# Fitting a helical binder to an anti-sigma factor antagonist

How does a small protein grip a surface that mixes oily side chains with charged ones? Burying the first is usually favorable, while stripping water from the second has a cost. This site on a Streptomyces anti-sigma factor antagonist poses that problem to a 75-residue minibinder. Every structure and binding effect here is computed, not measured.

Target: MEEGQYYPRLDGPRRAAGGTTVLELRGDLDILAVSVLSDRLDEFTGAQGADLVIDLRAVTFIDCAGLSLLSRARHRTRQRGGRLRLTGVVAGGSVARLLRMTGLRGDFETVPEEAGSEDALAADGADRDGLPAGADDIAVA

Starting binder: SSEKEFKEIIEVLKELGEQLIKLIKITKNPDFKEDIKFTLRDVFKNVLKKQKLDEEQIKEVKELFREFMKELEKQ

Predicted structure:
Amino acid sequence: MEEGQYYPRLDGPRRAAGGTTVLELRGDLDILAVSVLSDRLDEFTGAQGADLVIDLRAVTFIDCAGLSLLSRARHRTRQRGGRLRLTGVVAGGSVARLLRMTGLRGDFETVPEEAGSEDALAADGADRDGLPAGADDIAVA
Amino acid sequence: SSEKEFKEIIEVLKELGEQLIKLIKITKNPDFKEDIKFTLRDVFKNVLKKQKLDEEQIKEVKELFREFMKELEKQ
């Protein structure tokens, strides 16, 4: 096993709420990451209509080779009618800076780290009882 | 944009171009080669659209893009 904490890895898939597939990237996203992760990422981004979140919390470093890996993933997903989002983009971190400086920050949808939190999973459907069926049909004149 | 912000943008664009040239030279997958070229185009397009650049700054960014794109197309 050649896996240290900086060796690029892709863990998953993991199913999140709403049927979203989460792929966790780990380690340094650099030229080695392109070599070892591209085929695996292509398996997910090549699916028609894929709903993917790439989790970057465990990414220790990213450079422009790593950026090309993310950009390719976004491009492939969009071409096939899918959706790609990022989570774990730490404010002031390497990924956030690279996205801001390259102008790509707004091109990647991001999910706040709270979106996959335990709180969100526990709350679904439990508190709908305050809303009568057909409440506020809005047609109330 | 401020002169300081523009200098930072230019340095990132130069690093991007250099790193993408290195990457494309070792990339065997033709589909990935095209995505590397697409990445360069996409970044420069976004910088020109989203950063507030004056006329001379725009010219500098476009010249840099042309130089990097010329090199990538050889691959």

Each trial changes the working design, meaning the best binder so far, and is compared with it.

## Phe44 to Tyr

Q: True or false: Phe44 to Tyr strengthens binding to the target.

A: True, predicted binding improves, and the change is kept. On the binder's second helix, Phe44 has no steady target contact, while tyrosine just grazes target Ile138. Binder Thr39 also leaves target Ser68. These contacts do not explain the gain.

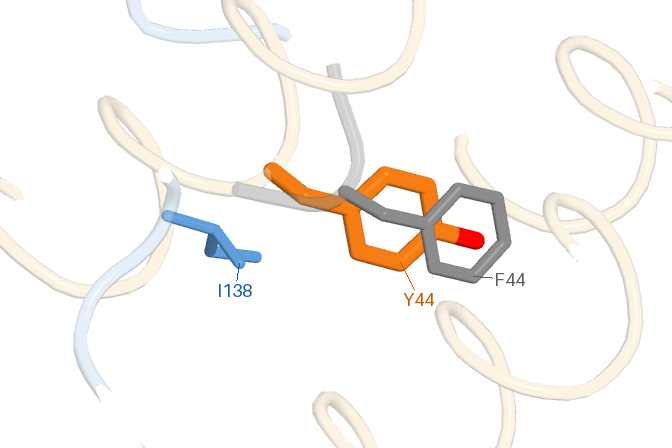
Phe44 to Tyr beside target Ile138, with the old side chain gray, the new one orange and the target blue. Dashes in these pictures mark polar contacts in a single prediction; only those that persist from model to model count as bonds in the text.

## Val43 to Tyr

Q: Up, down or flat: how does Val43 to Tyr affect binding?

A: Far down, in the prediction, so valine stays. It rests against target Thr102 and Leu104, whereas the tyrosine variant cannot be placed reliably. The ring probably needs more room than this spot offers.

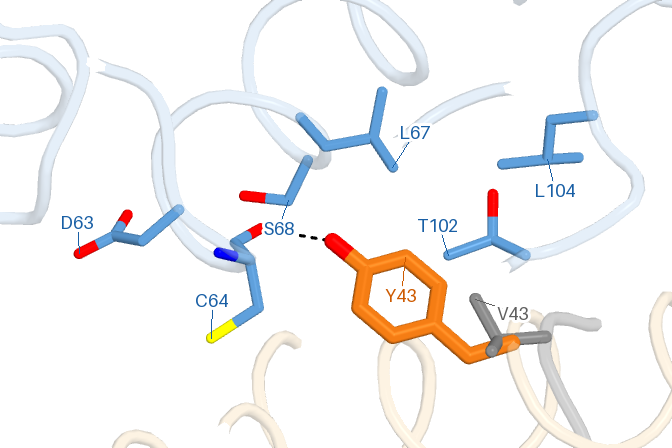
Val43 to Tyr among target Cys64, Leu67, Thr102 and Leu104.

## Glu8 to Ile and Glu15 to Val

Q: Do Glu8 to Ile and Glu15 to Val make a weaker or stronger partner?

A: Much weaker, as modelled, and both are dropped. On the first helix, Glu8 brushes target Arg97 and Met101, and Glu15 brushes target Asp63 and Cys64. The variant has no dependable binding arrangement, which such light contacts leave unexplained.

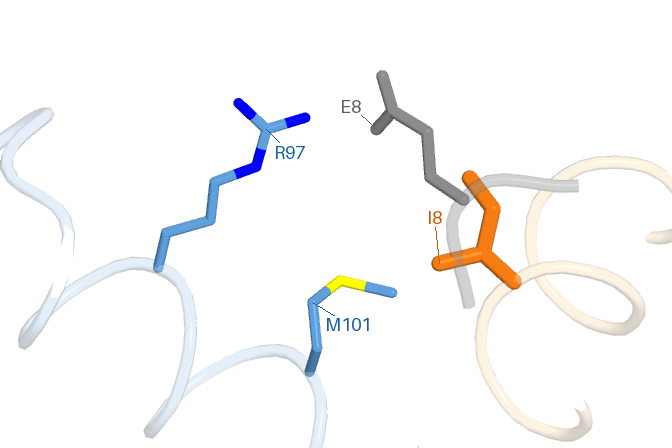
Glu8 to Ile near target Arg97 and Met101.

## Asp31 to Tyr and Phe38 to His

Q: Is Asp31 to Tyr with Phe38 to His worth pursuing?

A: No, predicted binding is far worse. On the second helix, Asp31 forms salt bridges with target Arg72 and Arg76, and Phe38 lies against target His75. The variant's placement is uncertain. Losing the negative charge plausibly hurts, but either change could be responsible.

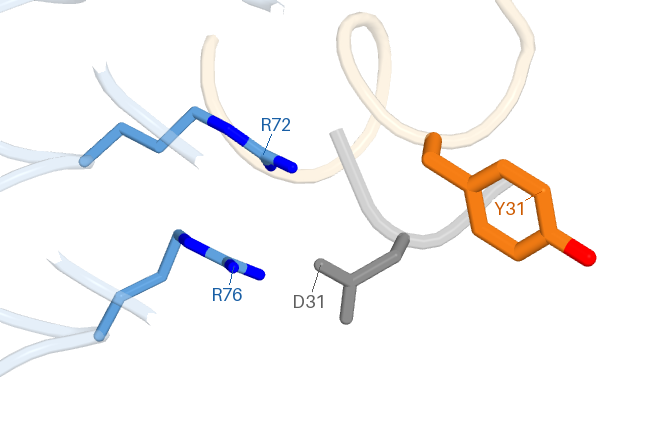
Asp31 to Tyr near target Arg72 and Arg76.

## Ile36 to Leu

Q: Is Ile36 to Leu tolerated without loss of affinity?

A: Yes, and computed affinity even improves greatly, so leucine joins the working design. Isoleucine has no lasting target contact, and leucine only skims target Ser68. Binder Glu15 settles against target Cys64, while binder Gln19 loses its hydrogen bond to that residue's backbone. Moving the side chain's branch point may subtly reseat the helices.

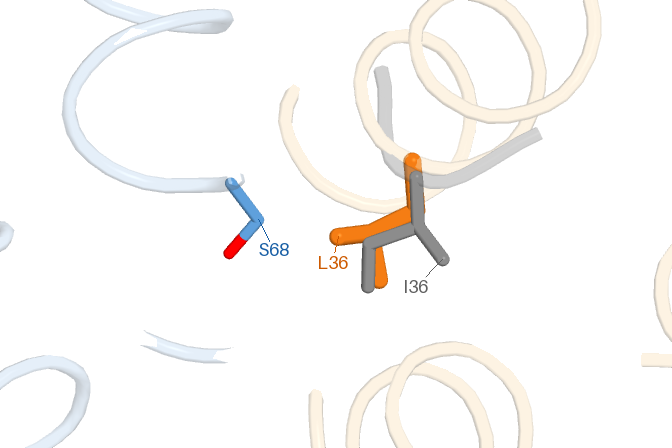
Ile36 to Leu beside target Ser68.

## Asp31 to Glu and Lys52 to Asn

Q: How is binding affected by Asp31 to Glu with Lys52 to Asn?

A: Positively, by prediction, and both carry forward. The longer acid pairs with target Arg76 and Arg80 instead of Arg72 and Arg76. Binder loop position 52 makes no steady contact either way. Elsewhere, binder Val12 gains target Leu98, and binder Glu15 hydrogen-bonds to the target's Cys64 backbone. Neither change can be credited alone.

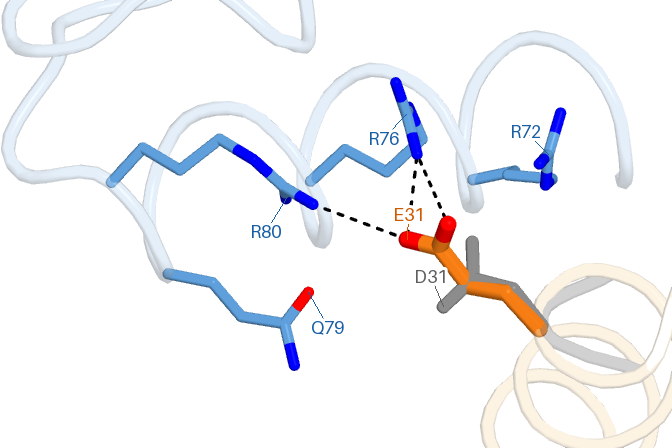
Asp31 to Glu with target Arg72, Arg76, Gln79 and Arg80.

## Glu15 to Gln and Thr39 to Leu

Q: True or false: Glu15 to Gln with Thr39 to Leu strengthens binding.

A: False; modelled binding weakens, and neither is kept. Gln15 loses the backbone hydrogen bond to target Cys64. Leu39 touches target Leu67, Ser68 and Ser71 but lacks threonine's hydrogen bond to Ser71. Wider packing apparently fails to repay the lost bonds.

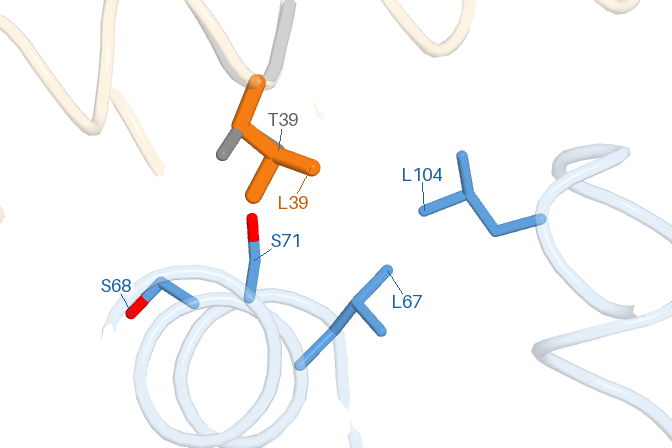
Thr39 to Leu near target Leu67, Ser68, Ser71 and Leu104, with the old binder overlaid on the new pose.

## Val12 to Met and Glu31 to Phe

Q: Up, down or flat: where do Val12 to Met and Glu31 to Phe send binding?

A: Sharply down, as computed, so both are discarded. Val12 nestles against target Leu98 and Met101, and Glu31 pairs with target Arg76 and Arg80. No trustworthy complex emerges for the variant; crowding, lost charge or both may explain it.

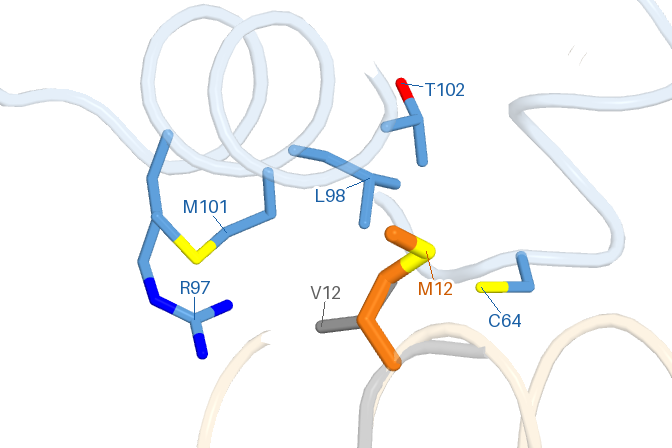
Val12 to Met near target Leu98 and Met101, with the variant overlaid on the earlier pose.

## Val12 to Ala and Leu20 to Gln

Q: Do Val12 to Ala and Leu20 to Gln give a weaker or stronger partner?

A: Far weaker, the prediction says, and the working design stands. Alanine loses target Leu98 and only grazes Met101 and Cys64. Gln20 hydrogen-bonds to target Ser68, which leucine merely brushes. That bond seems poor compensation for giving up hydrophobic bulk on the first helix.

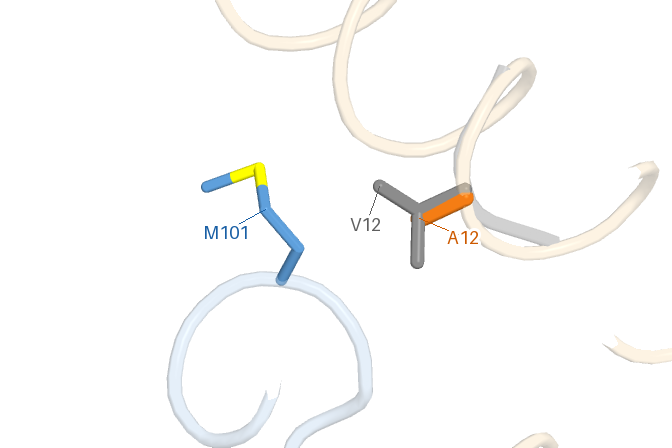
Val12 to Ala beside target Met101, with the old binder overlaid on the new pose.

## Asp35 to Gly and Lys50 to Asn

Q: Is Asp35 to Gly with Lys50 to Asn worth pursuing?

A: No, it is expected to bind much worse. Glycine loses the packing and salt bridge with target Arg72. Asn50 keeps a hydrogen bond to the target's Gly103 backbone but forfeits lysine's salt bridge with target Asp107. Either loss may matter, and glycine may also loosen the helix.

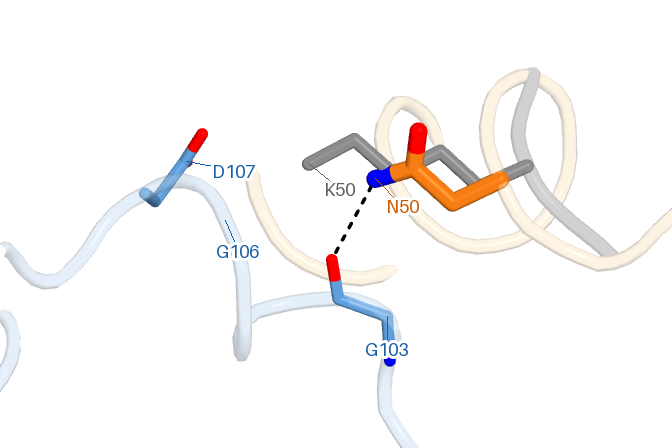
Lys50 to Asn beside target Gly103, Gly106 and Asp107.

## Glu31 to Gln

Q: Is Glu31 to Gln tolerated without loss of affinity?

A: No, predicted affinity falls, so glutamate stays. The salt bridges with target Arg76 and Arg80 vanish, and no steady contact replaces them. Because the side chains are similar in size, charge is the likely reason.

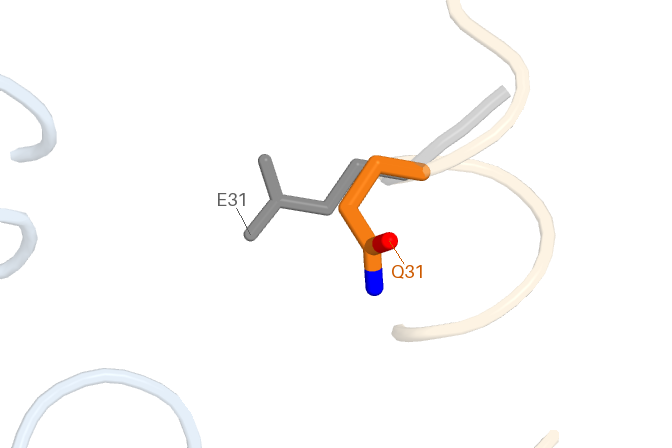
Glu31 to Gln in overlay, with no target residue near enough to draw.

## Leu23 to Pro

Q: How is binding affected by Leu23 to Pro?

A: Very negatively, as modelled, and leucine remains. It contacts target Ile31, Val34 and Ala65; proline loses Ala65. Lacking a backbone amide hydrogen, proline probably distorts the first helix, where Val12 and Glu15 also lose target contacts.

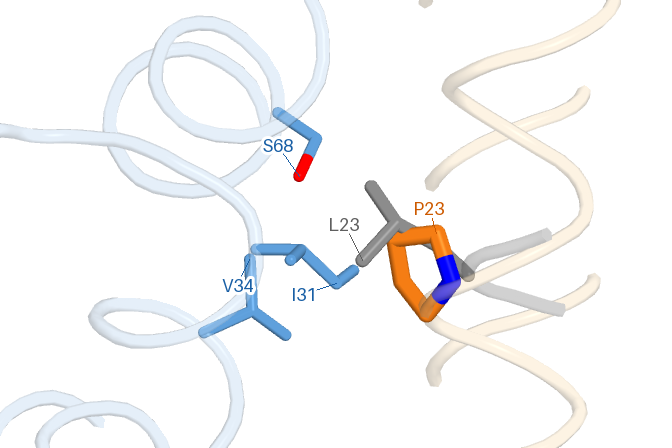
Leu23 to Pro in overlay, near target Ile31, Val34 and Ser68.

## Asp35 to Ser

Q: True or false: Asp35 to Ser strengthens binding.

A: False; computed binding gets much weaker, so aspartate stays. Serine still lies against target Arg72, but a hydrogen bond replaces the salt bridge, and some first-helix contacts slip. A neutral partner appears insufficient here.

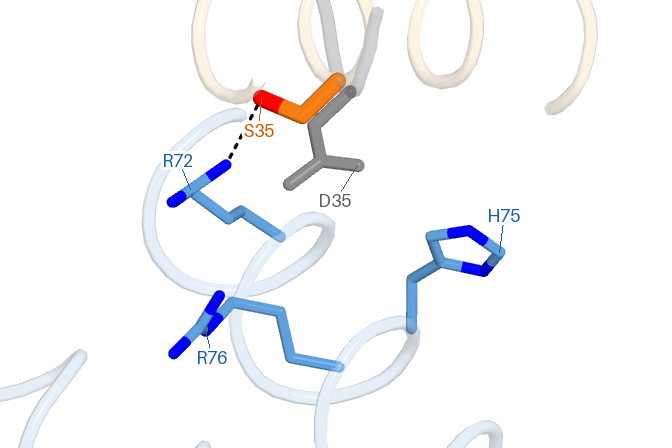
Asp35 to Ser with target Arg72, His75 and Arg76.

## Glu15 to Trp

Q: Up, down or flat: how does Glu15 to Trp affect binding?

A: Steeply down, by prediction, and it is dropped. Tryptophan touches target Cys64, Leu98 and Met101 but loses glutamate's backbone hydrogen bond to Cys64. The binder shifts, and its Val12 leaves target Leu98, suggesting that the bulky ring disrupts existing packing.

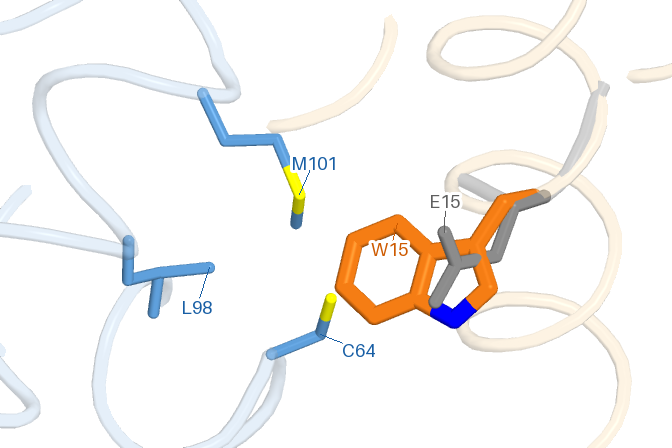
Glu15 to Trp in overlay, near target Cys64, Leu98 and Met101.

## Phe32 to Asp

Q: Is the Phe32 to Asp variant a weaker or stronger partner?

A: Much weaker, it appears from the model, so it is set aside. Phenylalanine lies against target Val34 and Arg72. Aspartate gains a salt bridge with Arg72 but sits near the target's Asp42. Lost packing and repulsion probably outweigh the attraction.

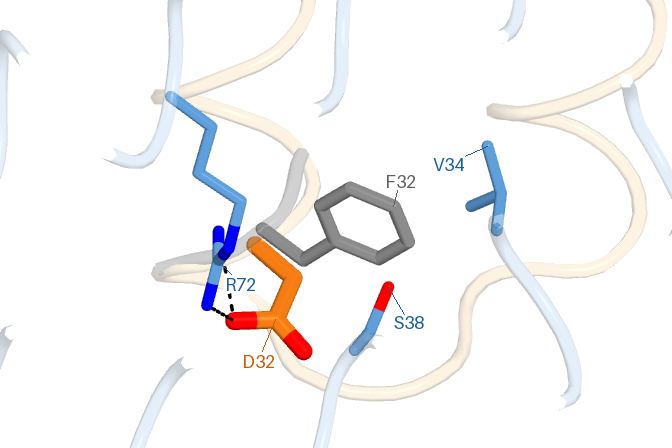
Phe32 to Asp among target Val34, Ser38 and Arg72.

## Gln19 to Thr and Phe32 to Tyr

Q: Is Gln19 to Thr with Phe32 to Tyr worth pursuing?

A: Yes, it is predicted to bind better, and both are kept. Thr19 retains packing against target Cys64 and Ala65 but loses glutamine's hydrogen bond to target Asp63. Tyr32 keeps target Arg72 and leaves Val34. Binder Glu15 also loses its hydrogen bond, so the contacts do not explain the improvement.

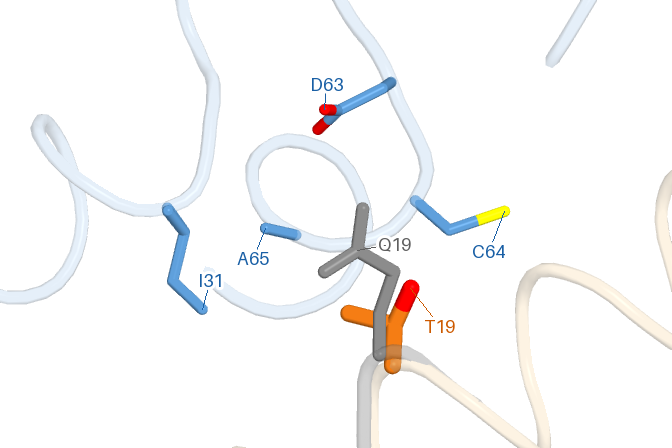
Gln19 to Thr near target Ile31, Asp63, Cys64 and Ala65.

## What this target wants

The best design carries Gln19 to Thr, Asp31 to Glu, Phe32 to Tyr, Ile36 to Leu, Phe44 to Tyr and Lys52 to Asn. It is predicted to bind far better than the starting binder, with a confidently modelled interface.

Final binder: SSEKEFKEIIEVLKELGETLIKLIKITKNPEYKEDLKFTLRDVYKNVLKKQNLDEEQIKEVKELFREFMKELEKQ

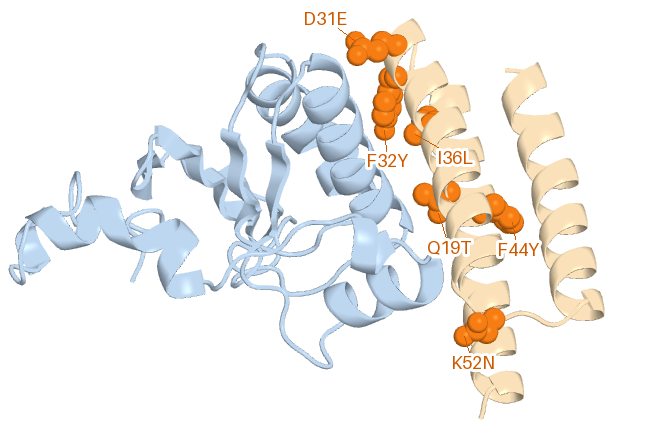
The final complex, with the target pale blue, the binder pale orange and changed side chains as orange spheres.

The predictions favor acids at binder positions 31 and 35, facing target Arg72, Arg76 and Arg80, with an aromatic ring at binder position 32. They favor keeping moderately sized hydrophobic residues: Val12 against target Leu98 and Met101, Leu23 against target Ile31 and Val34, and Val43 against target Thr102 and Leu104. Binder Thr39 and Lys50 supply polar partners for target Ser71 and Asp107, though they, like Val12, are never changed alone. Binder Leu36 and Tyr44 help despite scarcely meeting the target.

The predictions disfavor large rings at binder positions 15 and 43, proline at 23, an acid at 32, and neutral replacements at 31 or 35. An added contact is no guarantee of better predicted binding, so weigh it against what the change takes away.